Designing a minibinder against a DUF2188 domain-containing protein

The target is a DUF2188 domain-containing protein from Actinomycetes.

Target sequence: MSANHFQILANSEAWVVTLSGKHLATCRSRAEAYDIACKKAEELGSGEIFVHDATGELEFRENIHTPRREDR

Starting binder sequence: SPISPEKQAMIDAIRRRFPSELRIERRGGRDVVPLKVYLSPDAGTYMEFPADGDVAELLVVKFQRLEALAAERAQ

Folding the sequences together gives this model.
Amino acid sequence: MSANHFQILANSEAWVVTLSGKHLATCRSRAEAYDIACKKAEELGSGEIFVHDATGELEFRENIHTPRREDR
Amino acid sequence: SPISPEKQAMIDAIRRRFPSELRIERRGGRDVVPLKVYLSPDAGTYMEFPADGDVAELLVVKFQRLEALAAERAQ
Repeated sequence: MSANHFQILANSEAWVVTLSGKHLATCRSRAEAYDIACKKAEELGSGEIFVHDATGELEFRENIHTPRREDR
Repeated sequence: SPISPEKQAMIDAIRRRFPSELRIERRGGRDVVPLKVYLSPDAGTYMEFPADGDVAELLVVKFQRLEALAAERAQ
């Protein structure tokens, strides 16, 4: 199965968040888009987040792994 | 090495709080200097961005998330 891959890309005047190729949110700022991706990855327990700049170049990546029951 | 003063201050603050690695990698015929920051070694969470990247607003968001999560765990 695919990992939870979040892409944050500029599109005209907005910042678009996708989760594994499907649209998740459209935001006015990159910071807002990143916050949404972080929260969703935390809810899911894992995710890779790829943040691009306004020209489309990858500028920041993150791997999130937050086990829900770690004491097992 | 000419890292902006703002970026240097942020890197210094990060390295005081988190384990981090600074590496030089060649990508697409140029050298890049990714800073890899381990945010939660127990959970395997880390972030990575080039030393010359303008990502301060993302770091602010991440630190706010970390503070919120820490506060929830303390409750």

All structures and effects described here come from computation, and none has been measured experimentally.

Q: What do E48D, in the binder's fourth strand, and L58Q, in its second helix, do together?

A: They are predicted to weaken binding greatly, leaving no reliable bound arrangement. Binder L58 nestles among target R30, Y34, V51 and F60, while binder E48 forms a salt bridge with target R61. Polar glutamine probably suits that largely greasy pocket poorly, and the shorter aspartate may not reach the arginine, but neither replacement can be blamed alone. The starting design remains the current lead.

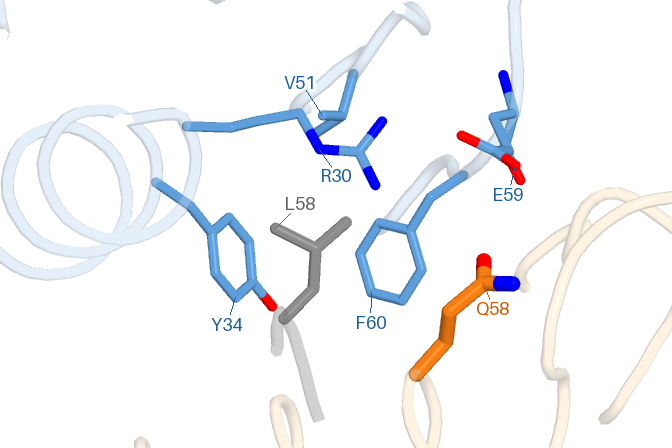
L58Q is overlaid on the earlier pose, with the old side chain gray, the new one orange and target R30, Y34, V51, E59 and F60 blue. These views use one predicted model apiece and draw its polar contacts as dashes; some don't hold up in repeat predictions, and the text doesn't count them.

Q: How does S40D, in the binder's third strand, fare?

A: The modelled interface improves, and this mutant becomes the current lead. Neither serine nor aspartate holds a consistent contact with the target here, so there is no direct explanation. Elsewhere, binder P50 comes to rest against target E59, and binder E48 loses its salt bridge with target R61.

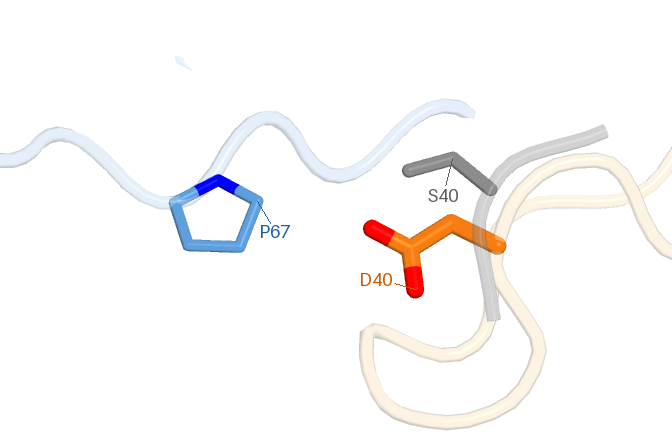
Binder replacement S40D is shown with target P67.

Q: What about V61R and R73W, both in the binder's second helix?

A: Predicted binding weakens sharply, and the pair is dropped. Binder V61 fits against target A31, Y34 and D35, whereas binder R73 has no regular partner at this stage. The mutant cannot be placed with confidence. A long, charged arginine may crowd the space that valine fills, though the tryptophan could also contribute.

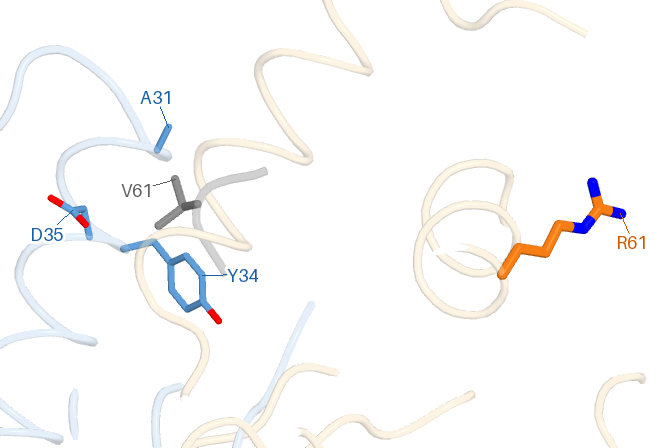
V61R is overlaid on the earlier pose beside target A31, Y34 and D35.

Q: What happens with M47R, in the binder's fourth strand?

A: The modelled interface deteriorates severely, so methionine stays. Binder M47 lies against target F60 and E62, and with arginine no dependable complex emerges. Although the target glutamate might seem a natural partner for a positive charge, the position appears to need a nonpolar side chain that can settle beside the phenylalanine ring.

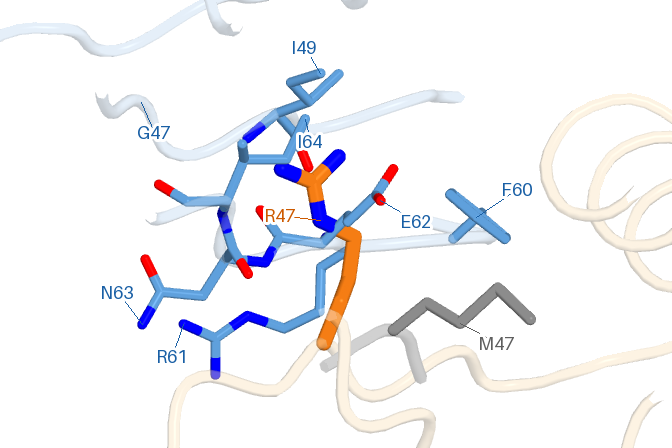
M47R is overlaid on the earlier pose among target residues including F60, E62 and I64.

Q: And M47Y, at the same binder position?

A: This too is predicted to weaken binding greatly, and the current lead is unchanged. The mutant finds no well-defined position on the target. Tyrosine offers plenty of nonpolar surface, but its rigid ring and hydroxyl group may not fit where flexible methionine meets target F60 and E62. Shape probably matters here as well as polarity.

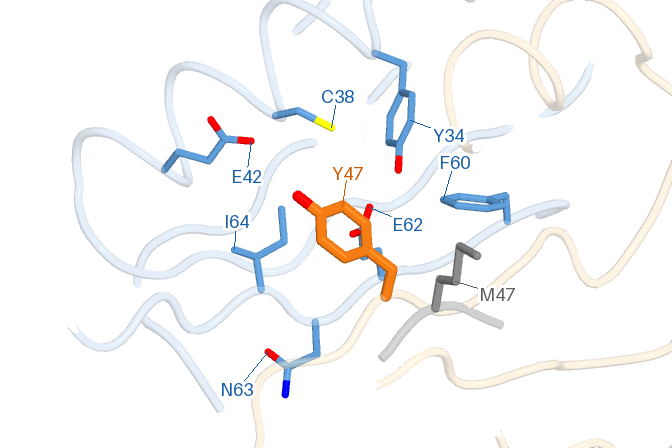
M47Y is overlaid on the earlier pose near target residues including Y34, F60, E62 and I64.

Q: What is the effect of E57K, in the binder's second helix?

A: The modelled interface deteriorates, and the replacement is set aside. Binder E57 forms a salt bridge with target R30 and touches target A31, but lysine keeps neither contact, plausibly because the arginine repels it.

The whole binder shifts. Its E6 now pairs with target R30 and its K7 with target E59, while its D54 and L58 lose hold of target R30 and its M47 leaves target F60. The new salt bridges apparently do not repay those losses.

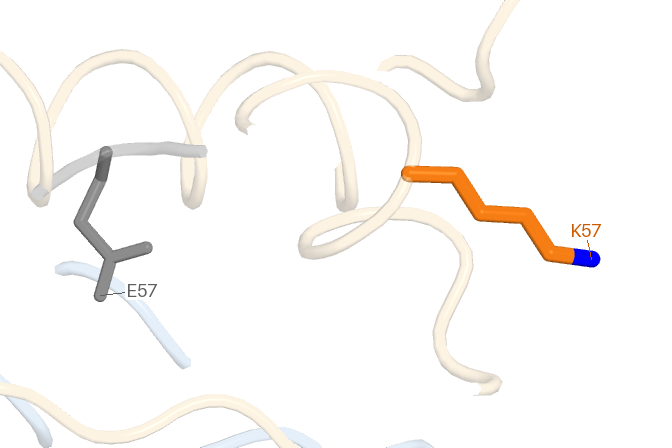
E57K is shown with the old binder overlaid on the new pose, with no target residue near enough to draw.

Q: How does the binder respond to E48Q, in its fourth strand?

A: Binding is predicted to weaken, so glutamate is retained. Both residues make the same backbone hydrogen bond with target R61, and the mutant even adds packing between binder K62 and target E62. These contacts do not account for the decline. The current lead already lacks the salt bridge to target R61, though a looser attraction between the charges may still help.

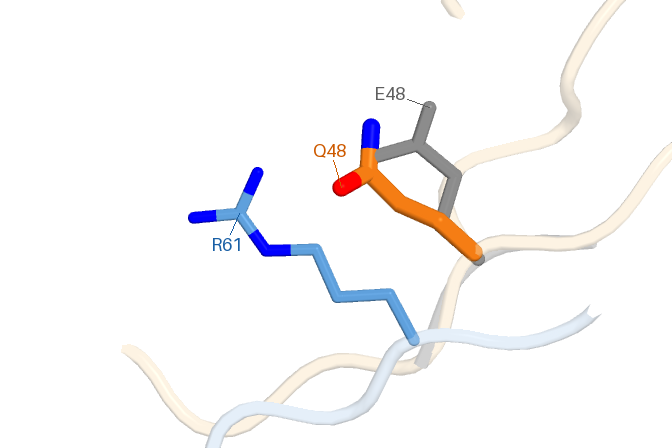
Binder replacement E48Q is shown with target R61.

Q: What does Y46L, on the same binder strand, do?

A: It causes a large deterioration in the modelled interface and is not kept. Binder Y46 pairs its backbone with target N63, rests against that residue and hydrogen bonds to target R61. With leucine, the binder's placement becomes uncertain. A purely hydrocarbon side chain may be a poor match for these polar neighbours.

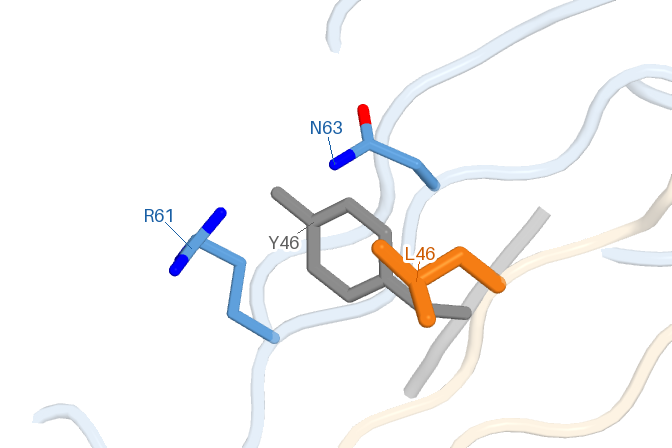
Binder replacement Y46L is shown with target R61 and N63.

Q: What comes of combining Y46D and M47L on that strand?

A: The pair is predicted to strengthen binding greatly, and both join S40D in the current lead. Binder D46 keeps the backbone bond with target N63 but gives up tyrosine's other contacts. Binder L47 sits against target F60 and E62, just as methionine does.

Nearby, binder A43 meets target T66, and binder G44 pairs its backbone with target H65. Binder T45 gains a hydrogen bond to target E62 and loses one to the backbone of target H65, while binder E57 loses its salt bridge to target R30 and its packing against target A31. The strand may now lie more snugly along the target's own, but the credit cannot be divided between the replacements.

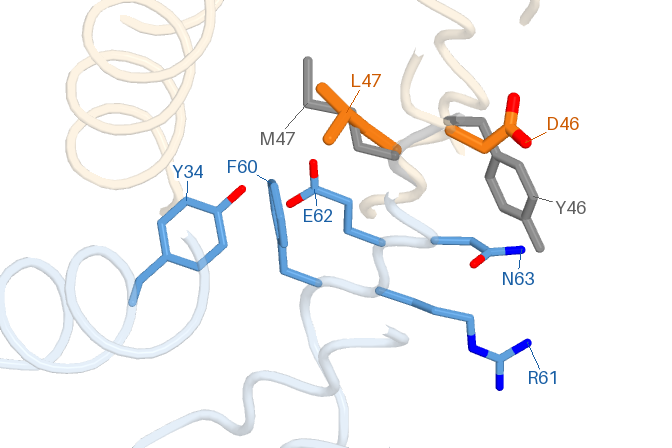
M47L and Y46D are shown with target Y34, F60, R61, E62 and N63.

Q: How does K62N, in the binder's second helix, turn out?

A: Predicted binding is far weaker, with no convincing bound structure, so lysine stays. Binder K62 leans on target Y34 and forms a salt bridge with target E62. Asparagine is short and neutral, so it probably supplies neither the reach along the ring nor the attraction to the acid.

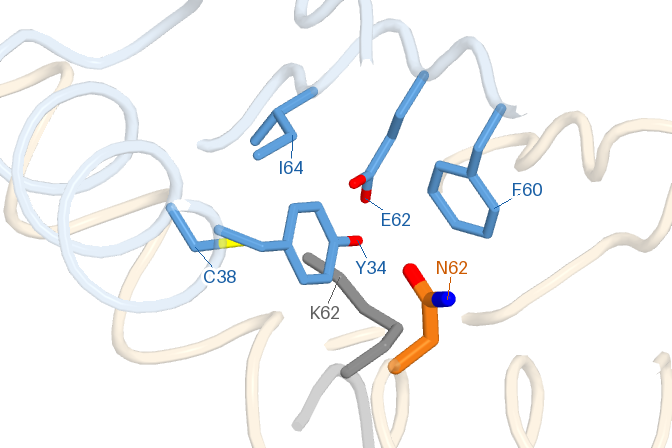
K62N is overlaid on the earlier pose near target Y34, C38, F60, E62 and I64.

Q: What does E57D, in the same binder helix, change?

A: The modelled interface is about as good as before, and the current lead stands. By now binder E57 only grazes target A31, and aspartate settles against it more fully without a clear benefit. Shortening this side chain seems to be tolerated when its negative charge is preserved.

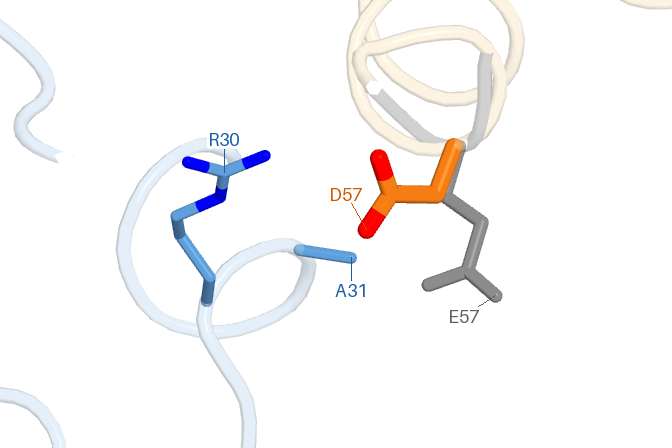
Binder replacement E57D is shown with target R30 and A31.

Q: What if E57D comes with E21T, in the binder's first strand?

A: Predicted binding is essentially unchanged, and neither is adopted. Binder position 21 makes no lasting target contact with either side chain. This time binder D57 forms a salt bridge with target R30, while binder L59 slips away from target F60. The gain and loss may offset each other, or both may be minor.

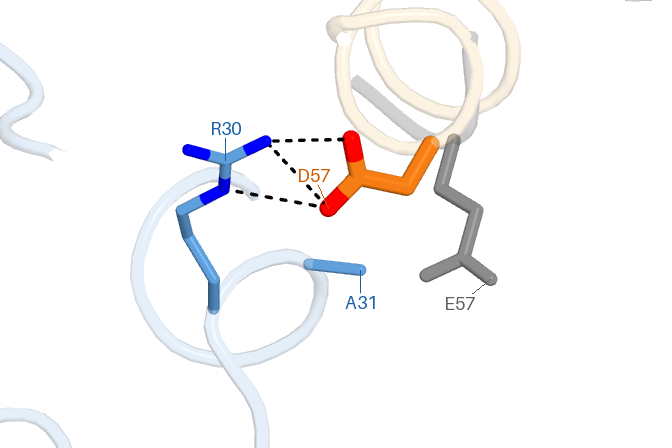
The E57D replacement of this double mutant is shown with target R30 and A31.

Q: What is the result of D46E, in the binder's fourth strand?

A: The modelled interface holds roughly steady, and aspartate stays. Glutamate preserves the backbone bond with target N63, and binder E57 regains its packing against target A31. The two acids serve about equally, suggesting that exact length matters little at this position.

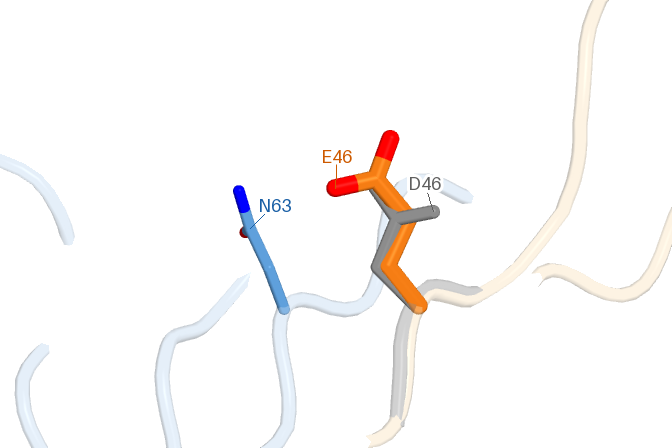
Binder replacement D46E is shown with target N63.

Q: How do L69R and R73E, near the end of the binder's second helix, fare?

A: Together they are predicted to weaken binding drastically, and both are discarded. Binder L69 rests against target E42. In the current lead, binder R73 hydrogen bonds to the backbone of target P67, and it has a backbone hydrogen bond and packing with target R69 despite their like charges.

On paper both replacements offer complementary charges, yet no trustworthy complex results. Lost packing and hydrogen bonding may outweigh any attraction, though either change could be responsible.

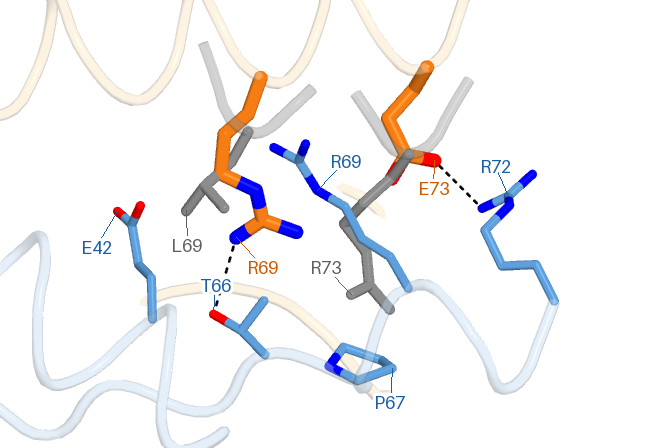
Binder replacements R73E and L69R are shown with target E42, T66, P67, R69 and R72.

Q: What happens with G44F, in the binder's fourth strand?

A: There is little change in predicted binding, so glycine remains. Phenylalanine keeps the backbone pairing with target H65 and adds packing against it. Meanwhile, binder T45 loses its packing against target E62 and its hydrogen bond to the backbone of target N63. There seems to be room for a ring, but perhaps at its neighbour's expense.

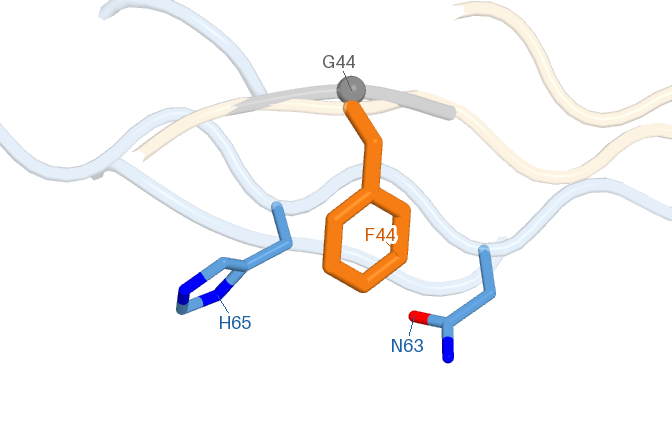
Binder replacement G44F is shown with target N63 and H65.

Q: What about K62Q, in the binder's second helix?

A: The modelled interface deteriorates, and lysine is kept. Glutamine hydrogen bonds to target Y34 and E62, in place of lysine's packing and salt bridge with those residues. Since both neutral amides do worse than lysine, its positive charge probably matters. Glutamine's greater reach may explain why it costs less than asparagine.

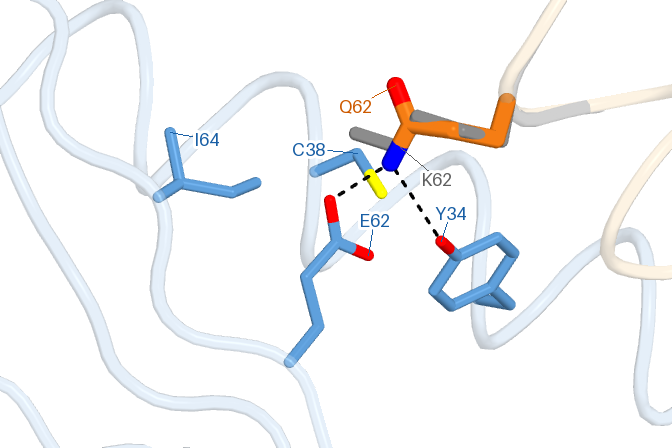
Binder replacement K62Q is shown with target Y34, C38, E62 and I64.

The best design overall carries S40D, Y46D and M47L. Its interface is modelled with confidence, and it is predicted to bind far better than the starting design.

Final binder sequence: SPISPEKQAMIDAIRRRFPSELRIERRGGRDVVPLKVYLDPDAGTDLEFPADGDVAELLVVKFQRLEALAAERAQ

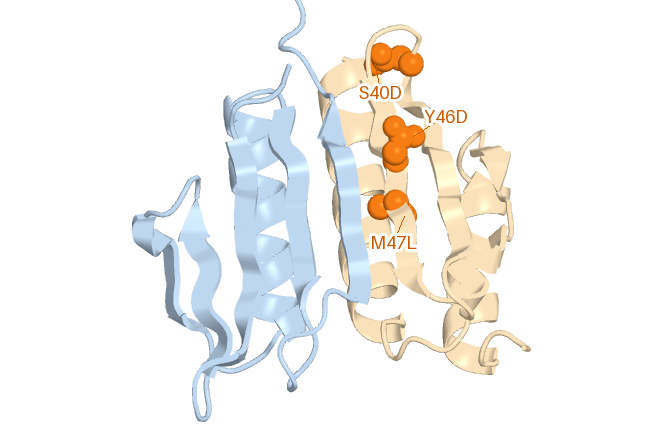
The whole final complex is shown with the target pale blue, the binder pale orange and the side chains that differ from the start as orange spheres.

For this target, the predictions favor a binder strand whose backbone at positions 44, 46 and 48 pairs with target H65, N63 and R61. Binder position 47 suits a nonpolar, non-aromatic side chain against target F60 and E62, and the best combination seen is leucine there with an acid at 46. Glutamate is preferred to glutamine at 48. Aspartate is favored at binder position 40, where it forms a salt bridge with target R69 in the final model, although its benefit appears before that contact does.

Along the binder's helix, the predictions favor lysine at 62, spanning target Y34 and E62. They also support keeping nonpolar L58 and V61 around target Y34, and binder L69 and R73 farther along, though that evidence comes from double mutants. Binder R65 pairs with target E42, and binder F49 and V55 help cover target F60, but these positions are untested.

The models argue against arginine or tyrosine at binder position 47, leucine at 46, lysine at 57 and neutral amides at 62. More broadly, they favor preserving the existing fit, since an extra contact or a promising charge pair does not by itself improve the modelled interface.